The target was prephenate dehydrogenase, or possibly one domain of it. The site lay mostly on helices, where hydrophobic and charged side chains sat close together, and took in part of a loop with two phenylalanines. The binder was a nanobody of 118 residues.

The target's sequence: MQAIIEKLNENLKVVYRQALDADKKLDELQQQGHGKFASLFTKDAGFGFEAKRFKPYVLDVAADVDALSKSEQLDEEQLKKTVFKLQQLLQLLATFK

The starting nanobody: QVQLVEYGGGSVQAGGYLRLSCVASGSTSSIRAMGWYRQAPGKERELVASIAGSPIIEYADSVKGRFTISRDNAKNTVYLQMNSLKPEDTAVYYCAARGPGEPSFGYWGQGTQVTVSS

A model of the two together, with the target as the first chain:
Amino acid sequence: MQAIIEKLNENLKVVYRQALDADKKLDELQQQGHGKFASLFTKDAGFGFEAKRFKPYVLDVAADVDALSKSEQLDEEQLKKTVFKLQQLLQLLATFK
Amino acid sequence: QVQLVEYGGGSVQAGGYLRLSCVASGSTSSIRAMGWYRQAPGKERELVASIAGSPIIEYADSVKGRFTISRDNAKNTVYLQMNSLKPEDTAVYYCAARGPGEPSFGYWGQGTQVTVSS
């Protein structure tokens, strides 16, 4: 349990820094008048909302990891959803640059 | 649907300390981040500190090393420990929270006055 949470938190630290950088670039592009942005993920990515920046998605995964850490029993379904959401973020951020 | 109430404001001499707390109630499961903002007379409201999950904490440069944000997950409470207070820290301090997908903080408390005298 703790080892899984520690690993997720380590990934979150990295993803958060990448998301801040990506959001800064998106802000710069918007200020330059390069059009409007679509939402970064469709609803099938598992987030339950749509946003045009990365930070809201990273915060959502952080809340999921926090909820997992509070449980005495590992909720395997919630863990799978959380990992899937994190993987989606990592994949999109990797192609963003 | 989220209500935020600040506690712990007051007056203190420079070099002193205060601890603010903010208790969230209502639809607290929707909260994704909480934080503290402050507004001094004649200035715009500015971020002081925010927390979202264990690994995600931000501080304004002006308070790094002096202020510490923390939270008590069991009580839906966020704290701001303010050490080495300076007169320029004098402001109304607001608790804030943001929900899923929100681009900014959308829930705000009424504010608590912090006054630091020289």

Residues were numbered sequentially along each chain, with no antibody numbering scheme. Every structure and every change in binding came from a computer model's assessment of predicted interfaces, and none was measured. The starting nanobody, which the model could not place reliably on the target, served as the working design, and each new design was built on and compared with the working design of the moment.

The first design made the substitution R32K in the nanobody's CDR1, and it came out behind in the prediction. Lysine kept the positive charge but gave up arginine's broad guanidinium group. Neither version had a dependable pose, so no contact could explain the difference.

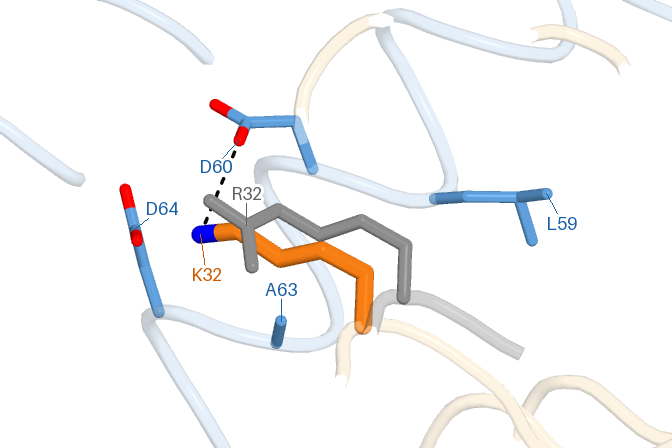
R32K near target L59, D60, A63 and D64, with the old side chain in gray, the new one in orange and the target's residues in blue. Throughout, dashed lines are the polar contacts of just the one model drawn; the description keeps to bonds found in a majority of the models.

G101I, in CDR3, was predicted to bind more weakly. A branched side chain in place of glycine may have restricted the loop, but with the pose still uncertain, that was only a guess. The starting sequence remained the working design.

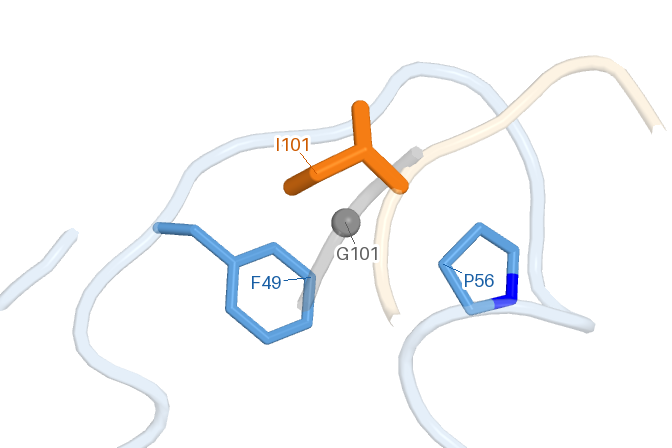
G101I beside target F49 and P56.

With P103D, also in CDR3, the nanobody came out ahead in the prediction and settled into a definite pose. The aspartate itself only grazed target P56, too little to account for the gain. Possibly the removal of proline's rigid ring let the loop adopt a more suitable shape. This became the working design.

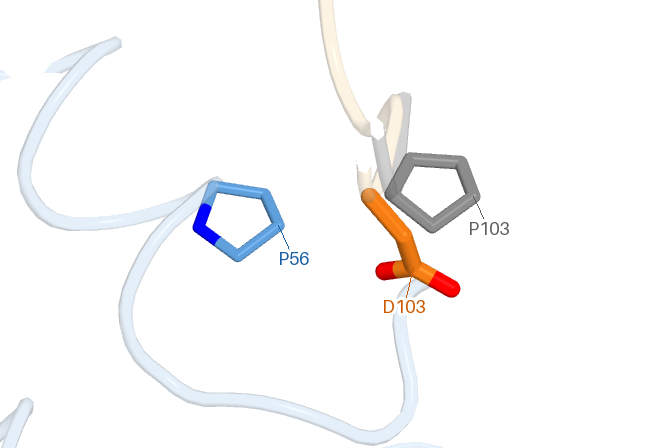
P103D next to target P56.

Pairing E58I in CDR2 with E102K in CDR3 left the design far behind in the prediction, with no reliable pose. The nanobody's E58 had rested against target Y16 and hydrogen-bonded to it, a bond that isoleucine's side chain could not make. E102 had only brushed target P56, though lysine reversed its charge. The lost hydrogen bond was a plausible cause, but the two changes could not be separated.

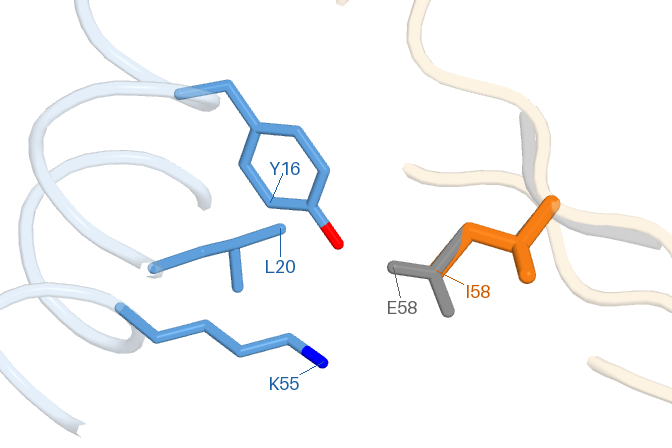
E58I with target Y16, L20 and K55, the variant laid onto the earlier design's pose.

R32P together with E58D was predicted to bind more weakly, and the pose again became uncertain. Proline could not replace the salt bridge between the nanobody's R32 and target D60. Aspartate kept the charge of E58 but was one carbon shorter, perhaps too short to reach target Y16. Either might have been responsible.

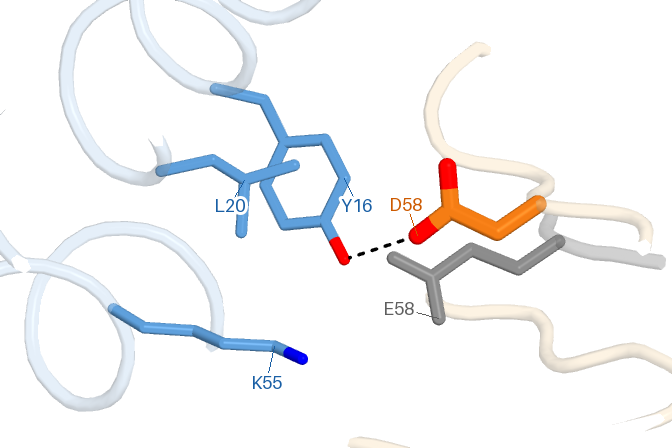
E58D with target Y16, L20 and K55.

P100K, in CDR3, came out ahead in the prediction. Proline had lain against target F49, and lysine did too, its long hydrocarbon stem being a reasonable partner for an aromatic ring. The new contacts appeared elsewhere, as the nanobody's R32 reached target A63 and its R98 met target K55. This suggested that the nanobody had seated itself a little differently. K100 joined D103 in the working design.

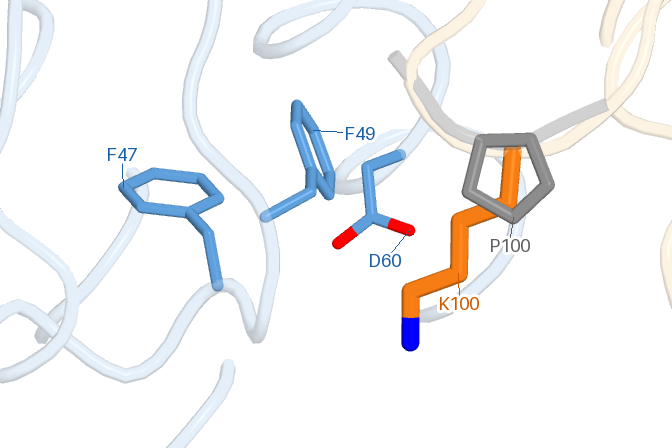
P100K among target F47, F49 and D60.

The next design combined A52V and I56G in CDR2, and it was predicted to bind much more weakly, losing its defined pose. The nanobody's A52 had been in light contact with target L59 and A62, where valine may have been too bulky. Its I56 had leaned on target Y16, and glycine removed that hydrophobic contact altogether.

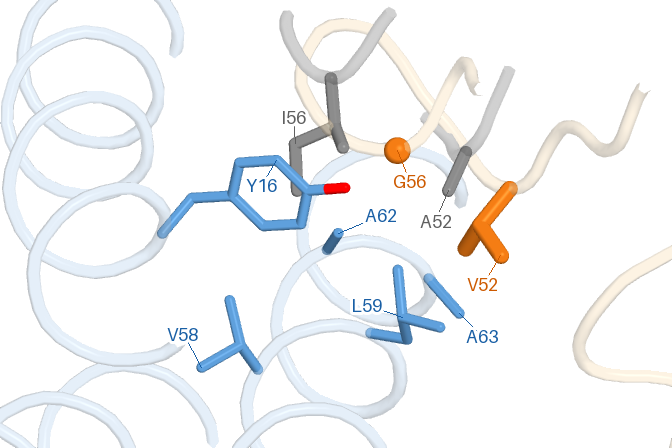
A52V and I56G facing target Y16, V58, L59, A62 and A63.

A52V with P55Y also fell far behind in the prediction, and the model could not place it. The nanobody's P55 had nestled against target N9, L12 and K13, and tyrosine put a much larger ring there. Valine at 52 was common to this design and the previous one, which raised suspicion of it without isolating it.

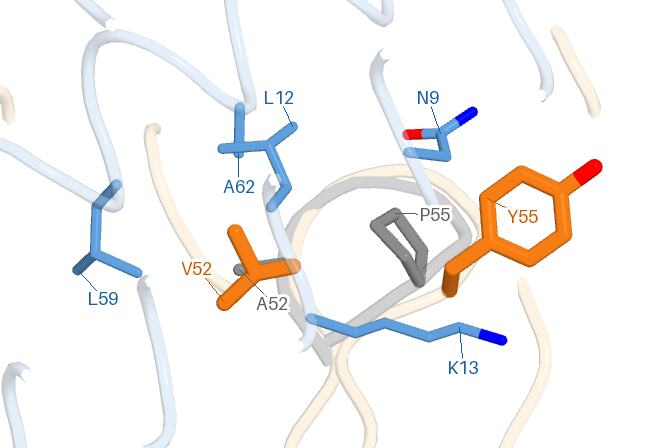
P55Y and A52V with target N9, L12, K13, L59 and A62.

For R32H, P55Y and E58L together, the prediction was much weaker binding and no settled pose. The nanobody's R32 had lain along target L59 and A63 while pairing with D60, and histidine was shorter and mostly uncharged. Leucine at 58 could not hydrogen-bond to target Y16. With tyrosine also replacing proline at 55, the loss could not be assigned to any one change.

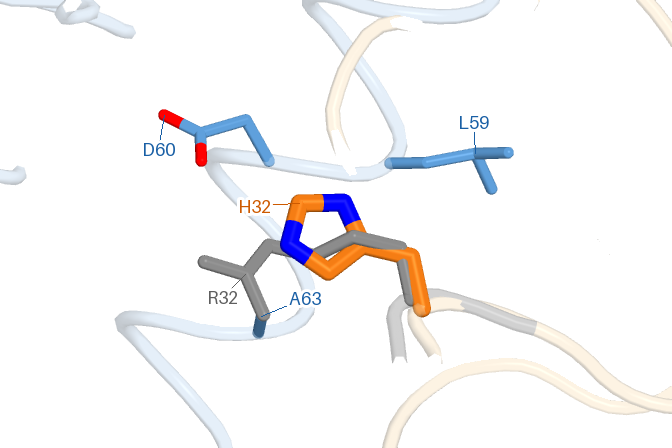
R32H opposite target L59, D60 and A63.

R32S on its own came out far behind in the prediction, and the pose dissolved. Here the effect belonged to a single position. Serine had neither the length to cover target L59 and A63 nor the charge to pair with D60, so arginine's ability to do both probably helped anchor the nanobody.

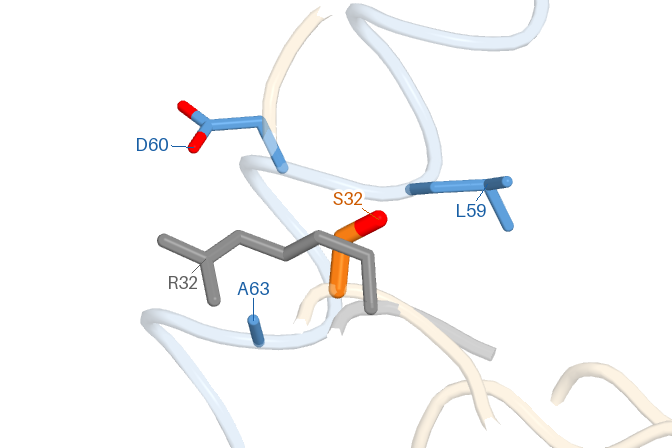
R32S opposite target L59, D60 and A63.

G101L was predicted to bind far more weakly and had no dependable placement. The nanobody's glycine had just skimmed target F49, A51 and P56. Since isoleucine had also fared poorly there, the likely reading was that the loop had little room for a large side chain, or needed backbone angles that came easily only to glycine.

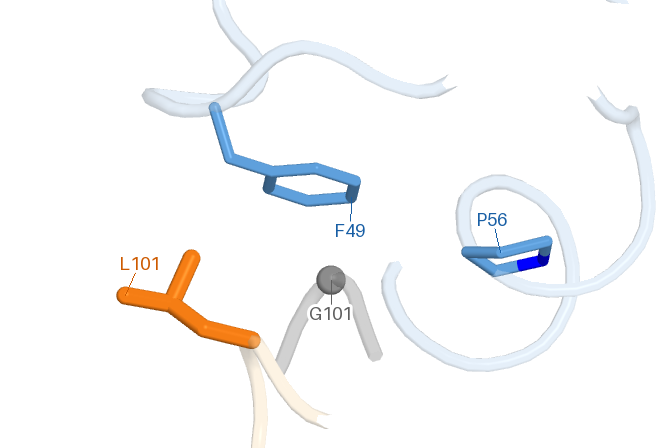
G101L beside target F49 and P56.

D103E came out about level in the prediction. Where aspartate had grazed target P56, the longer glutamate rested against it and hydrogen-bonded to the backbone of target K52. The added contacts brought no clear benefit, perhaps because ordering a flexible, charged side chain had its own cost. The working design kept D103.

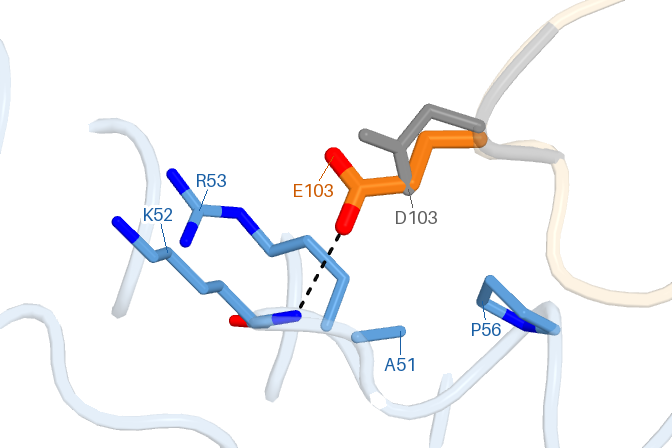
D103E with target A51, K52, R53 and P56.

A design carrying R32W, E58W and R98T finished far behind in the prediction, without a trustworthy pose. The tryptophans removed the acid and base that had bonded to target Y16 and D60. In CDR3, R98 had lain against target K55 and L59, with its positive charge close to that of K55. Threonine removed that repulsion but offered less surface, and its own effect was hidden by the other changes.

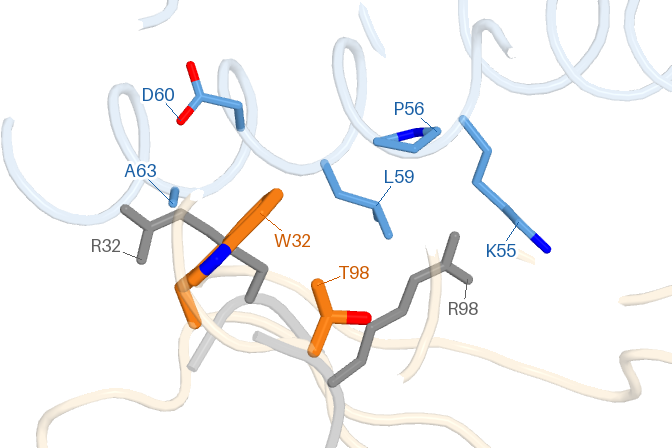
R32W and R98T with target K55, P56, L59, D60 and A63.

S54N, P55R and D103Y together were predicted to bind much more weakly, and this design too lacked a clear pose. The nanobody's S54 had hydrogen-bonded to target N9. Arginine at 55 put a positive charge where proline had met target K13, and tyrosine at 103 added bulk near target P56. Repulsion or crowding could have contributed, though neither was tested separately.

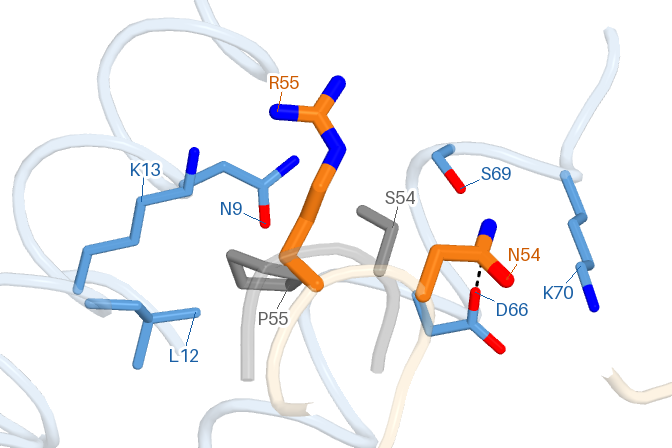
P55R and S54N with target N9, L12, K13, D66, S69 and K70.

A33M in CDR1, combined with R98I in CDR3, came out far ahead in the prediction. Alanine had scarcely reached target L59, whereas methionine lay against both L59 and Y16. Isoleucine kept the contact with L59 and removed the positive charge beside target K55. Elsewhere, the nanobody's E58 gained a salt bridge to target R17, and D103 settled onto target P56. Better burial of a hydrophobic patch and relief of repulsion were both plausible reasons, and the credit belonged to the pair. Both entered the working design.

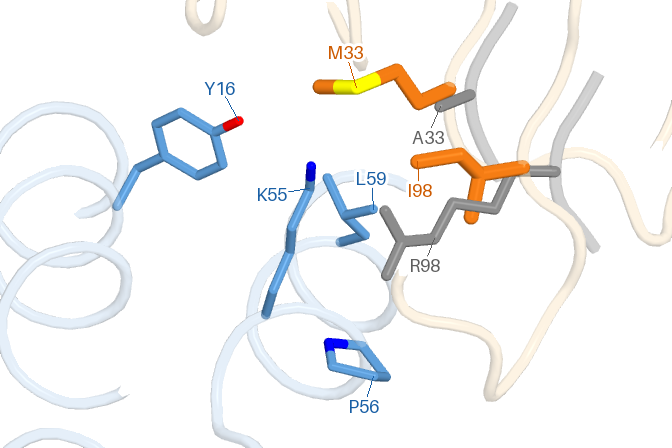
R98I and A33M around target Y16, K55, P56 and L59.

P55Y, now by itself, left predicted binding essentially unchanged and was not kept. Tyrosine still touched target N9 and K13 but no longer L12, and the nanobody's S54 lost its hydrogen bond to N9. That tolerance suggested that the other substitutions had driven the earlier losses involving P55Y, although the working design had changed since then.

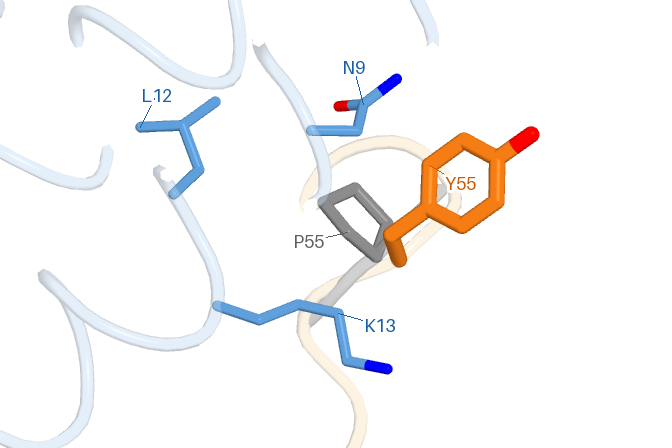
P55Y against target N9, L12 and K13.

S30R, in CDR1, made no real difference to the prediction. Neither serine nor arginine held a lasting contact with the target, so the added charge apparently had nothing to act on. The working design retained serine.

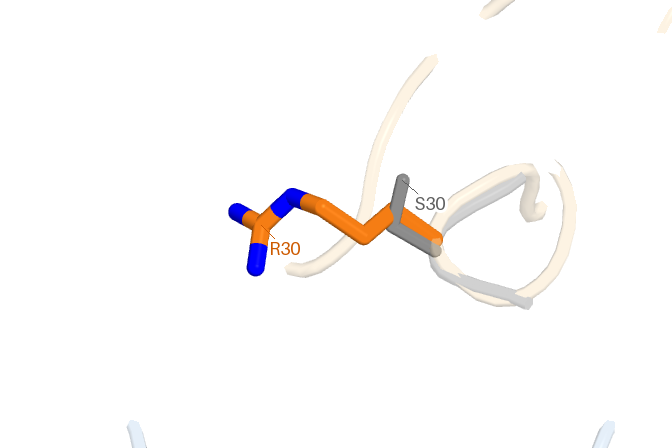
S30R, with no target residue close enough to be drawn.

The combination of P55V, G99A and D103L was predicted to bind more tightly. Leucine at 103 extended the contact from target P56 to R53 and K55, presumably lying along their hydrocarbon stems. Valine at 55 touched target N9 and K13 but not L12, and position 99 had no persistent contact before or after. The S54 hydrogen bond to target N9 and the E58 salt bridge to target R17 both disappeared. Leucine's wider contact was an appealing explanation, but no design isolated it. All three were carried forward.

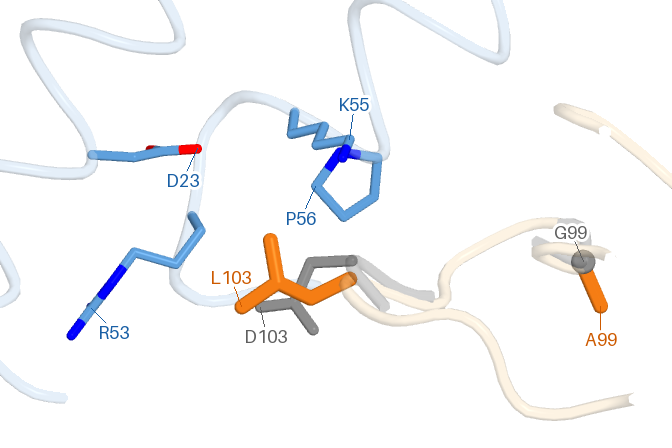
D103L and G99A with target D23, R53, K55 and P56.

That design was the best overall. It carried A33M, P55V, R98I, G99A, P100K and P103L, had a confidently modelled interface, and was predicted to bind far more tightly than the starting nanobody.

Its sequence: QVQLVEYGGGSVQAGGYLRLSCVASGSTSSIRMMGWYRQAPGKERELVASIAGSVIIEYADSVKGRFTISRDNAKNTVYLQMNSLKPEDTAVYYCAAIAKGELSFGYWGQGTQVTVSS

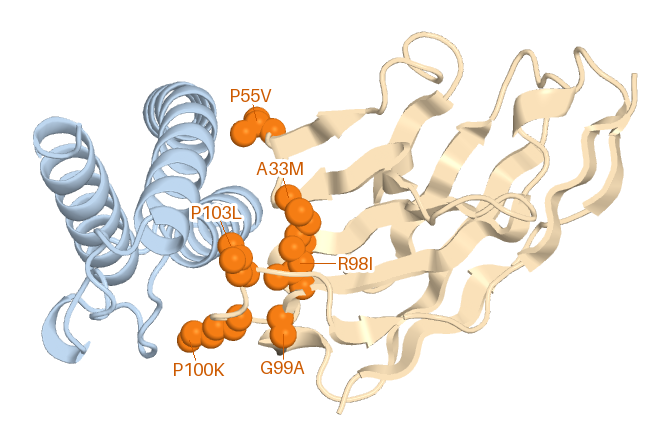
The whole final complex, with the target in pale blue, the binder in pale orange and the side chains that differ from the start as orange spheres.

So what did this target want from a binder? The predictions favored hydrophobic side chains around target L59, supplied by the nanobody's M33 and I98, with no positive charge at 98 beside target K55. They favored arginine at 32, covering target L59 and A63 while pairing with D60. At target Y16, the preferred designs kept I56 for hydrophobic contact and E58 for a hydrogen bond, though neither was changed alone. In CDR3 they favored lysine at 100 against target F49, glycine at 101, and leucine at 103 across target R53, K55 and P56. Position 55 accepted proline, tyrosine or valine against target N9 and K13. The framework's R71, never varied, formed a salt bridge with target D66 while sitting near the like charge of K70.

The predictions argued most clearly against replacing R32 and against bulk at 101, and more tentatively against enlarging A52 or giving up I56 or E58. They did not reward every polar bond, since one was added at 103 without benefit and others were lost in a design that improved. On the whole they favored covering the target's hydrophobic surface while preserving the bonds to D60 and Y16.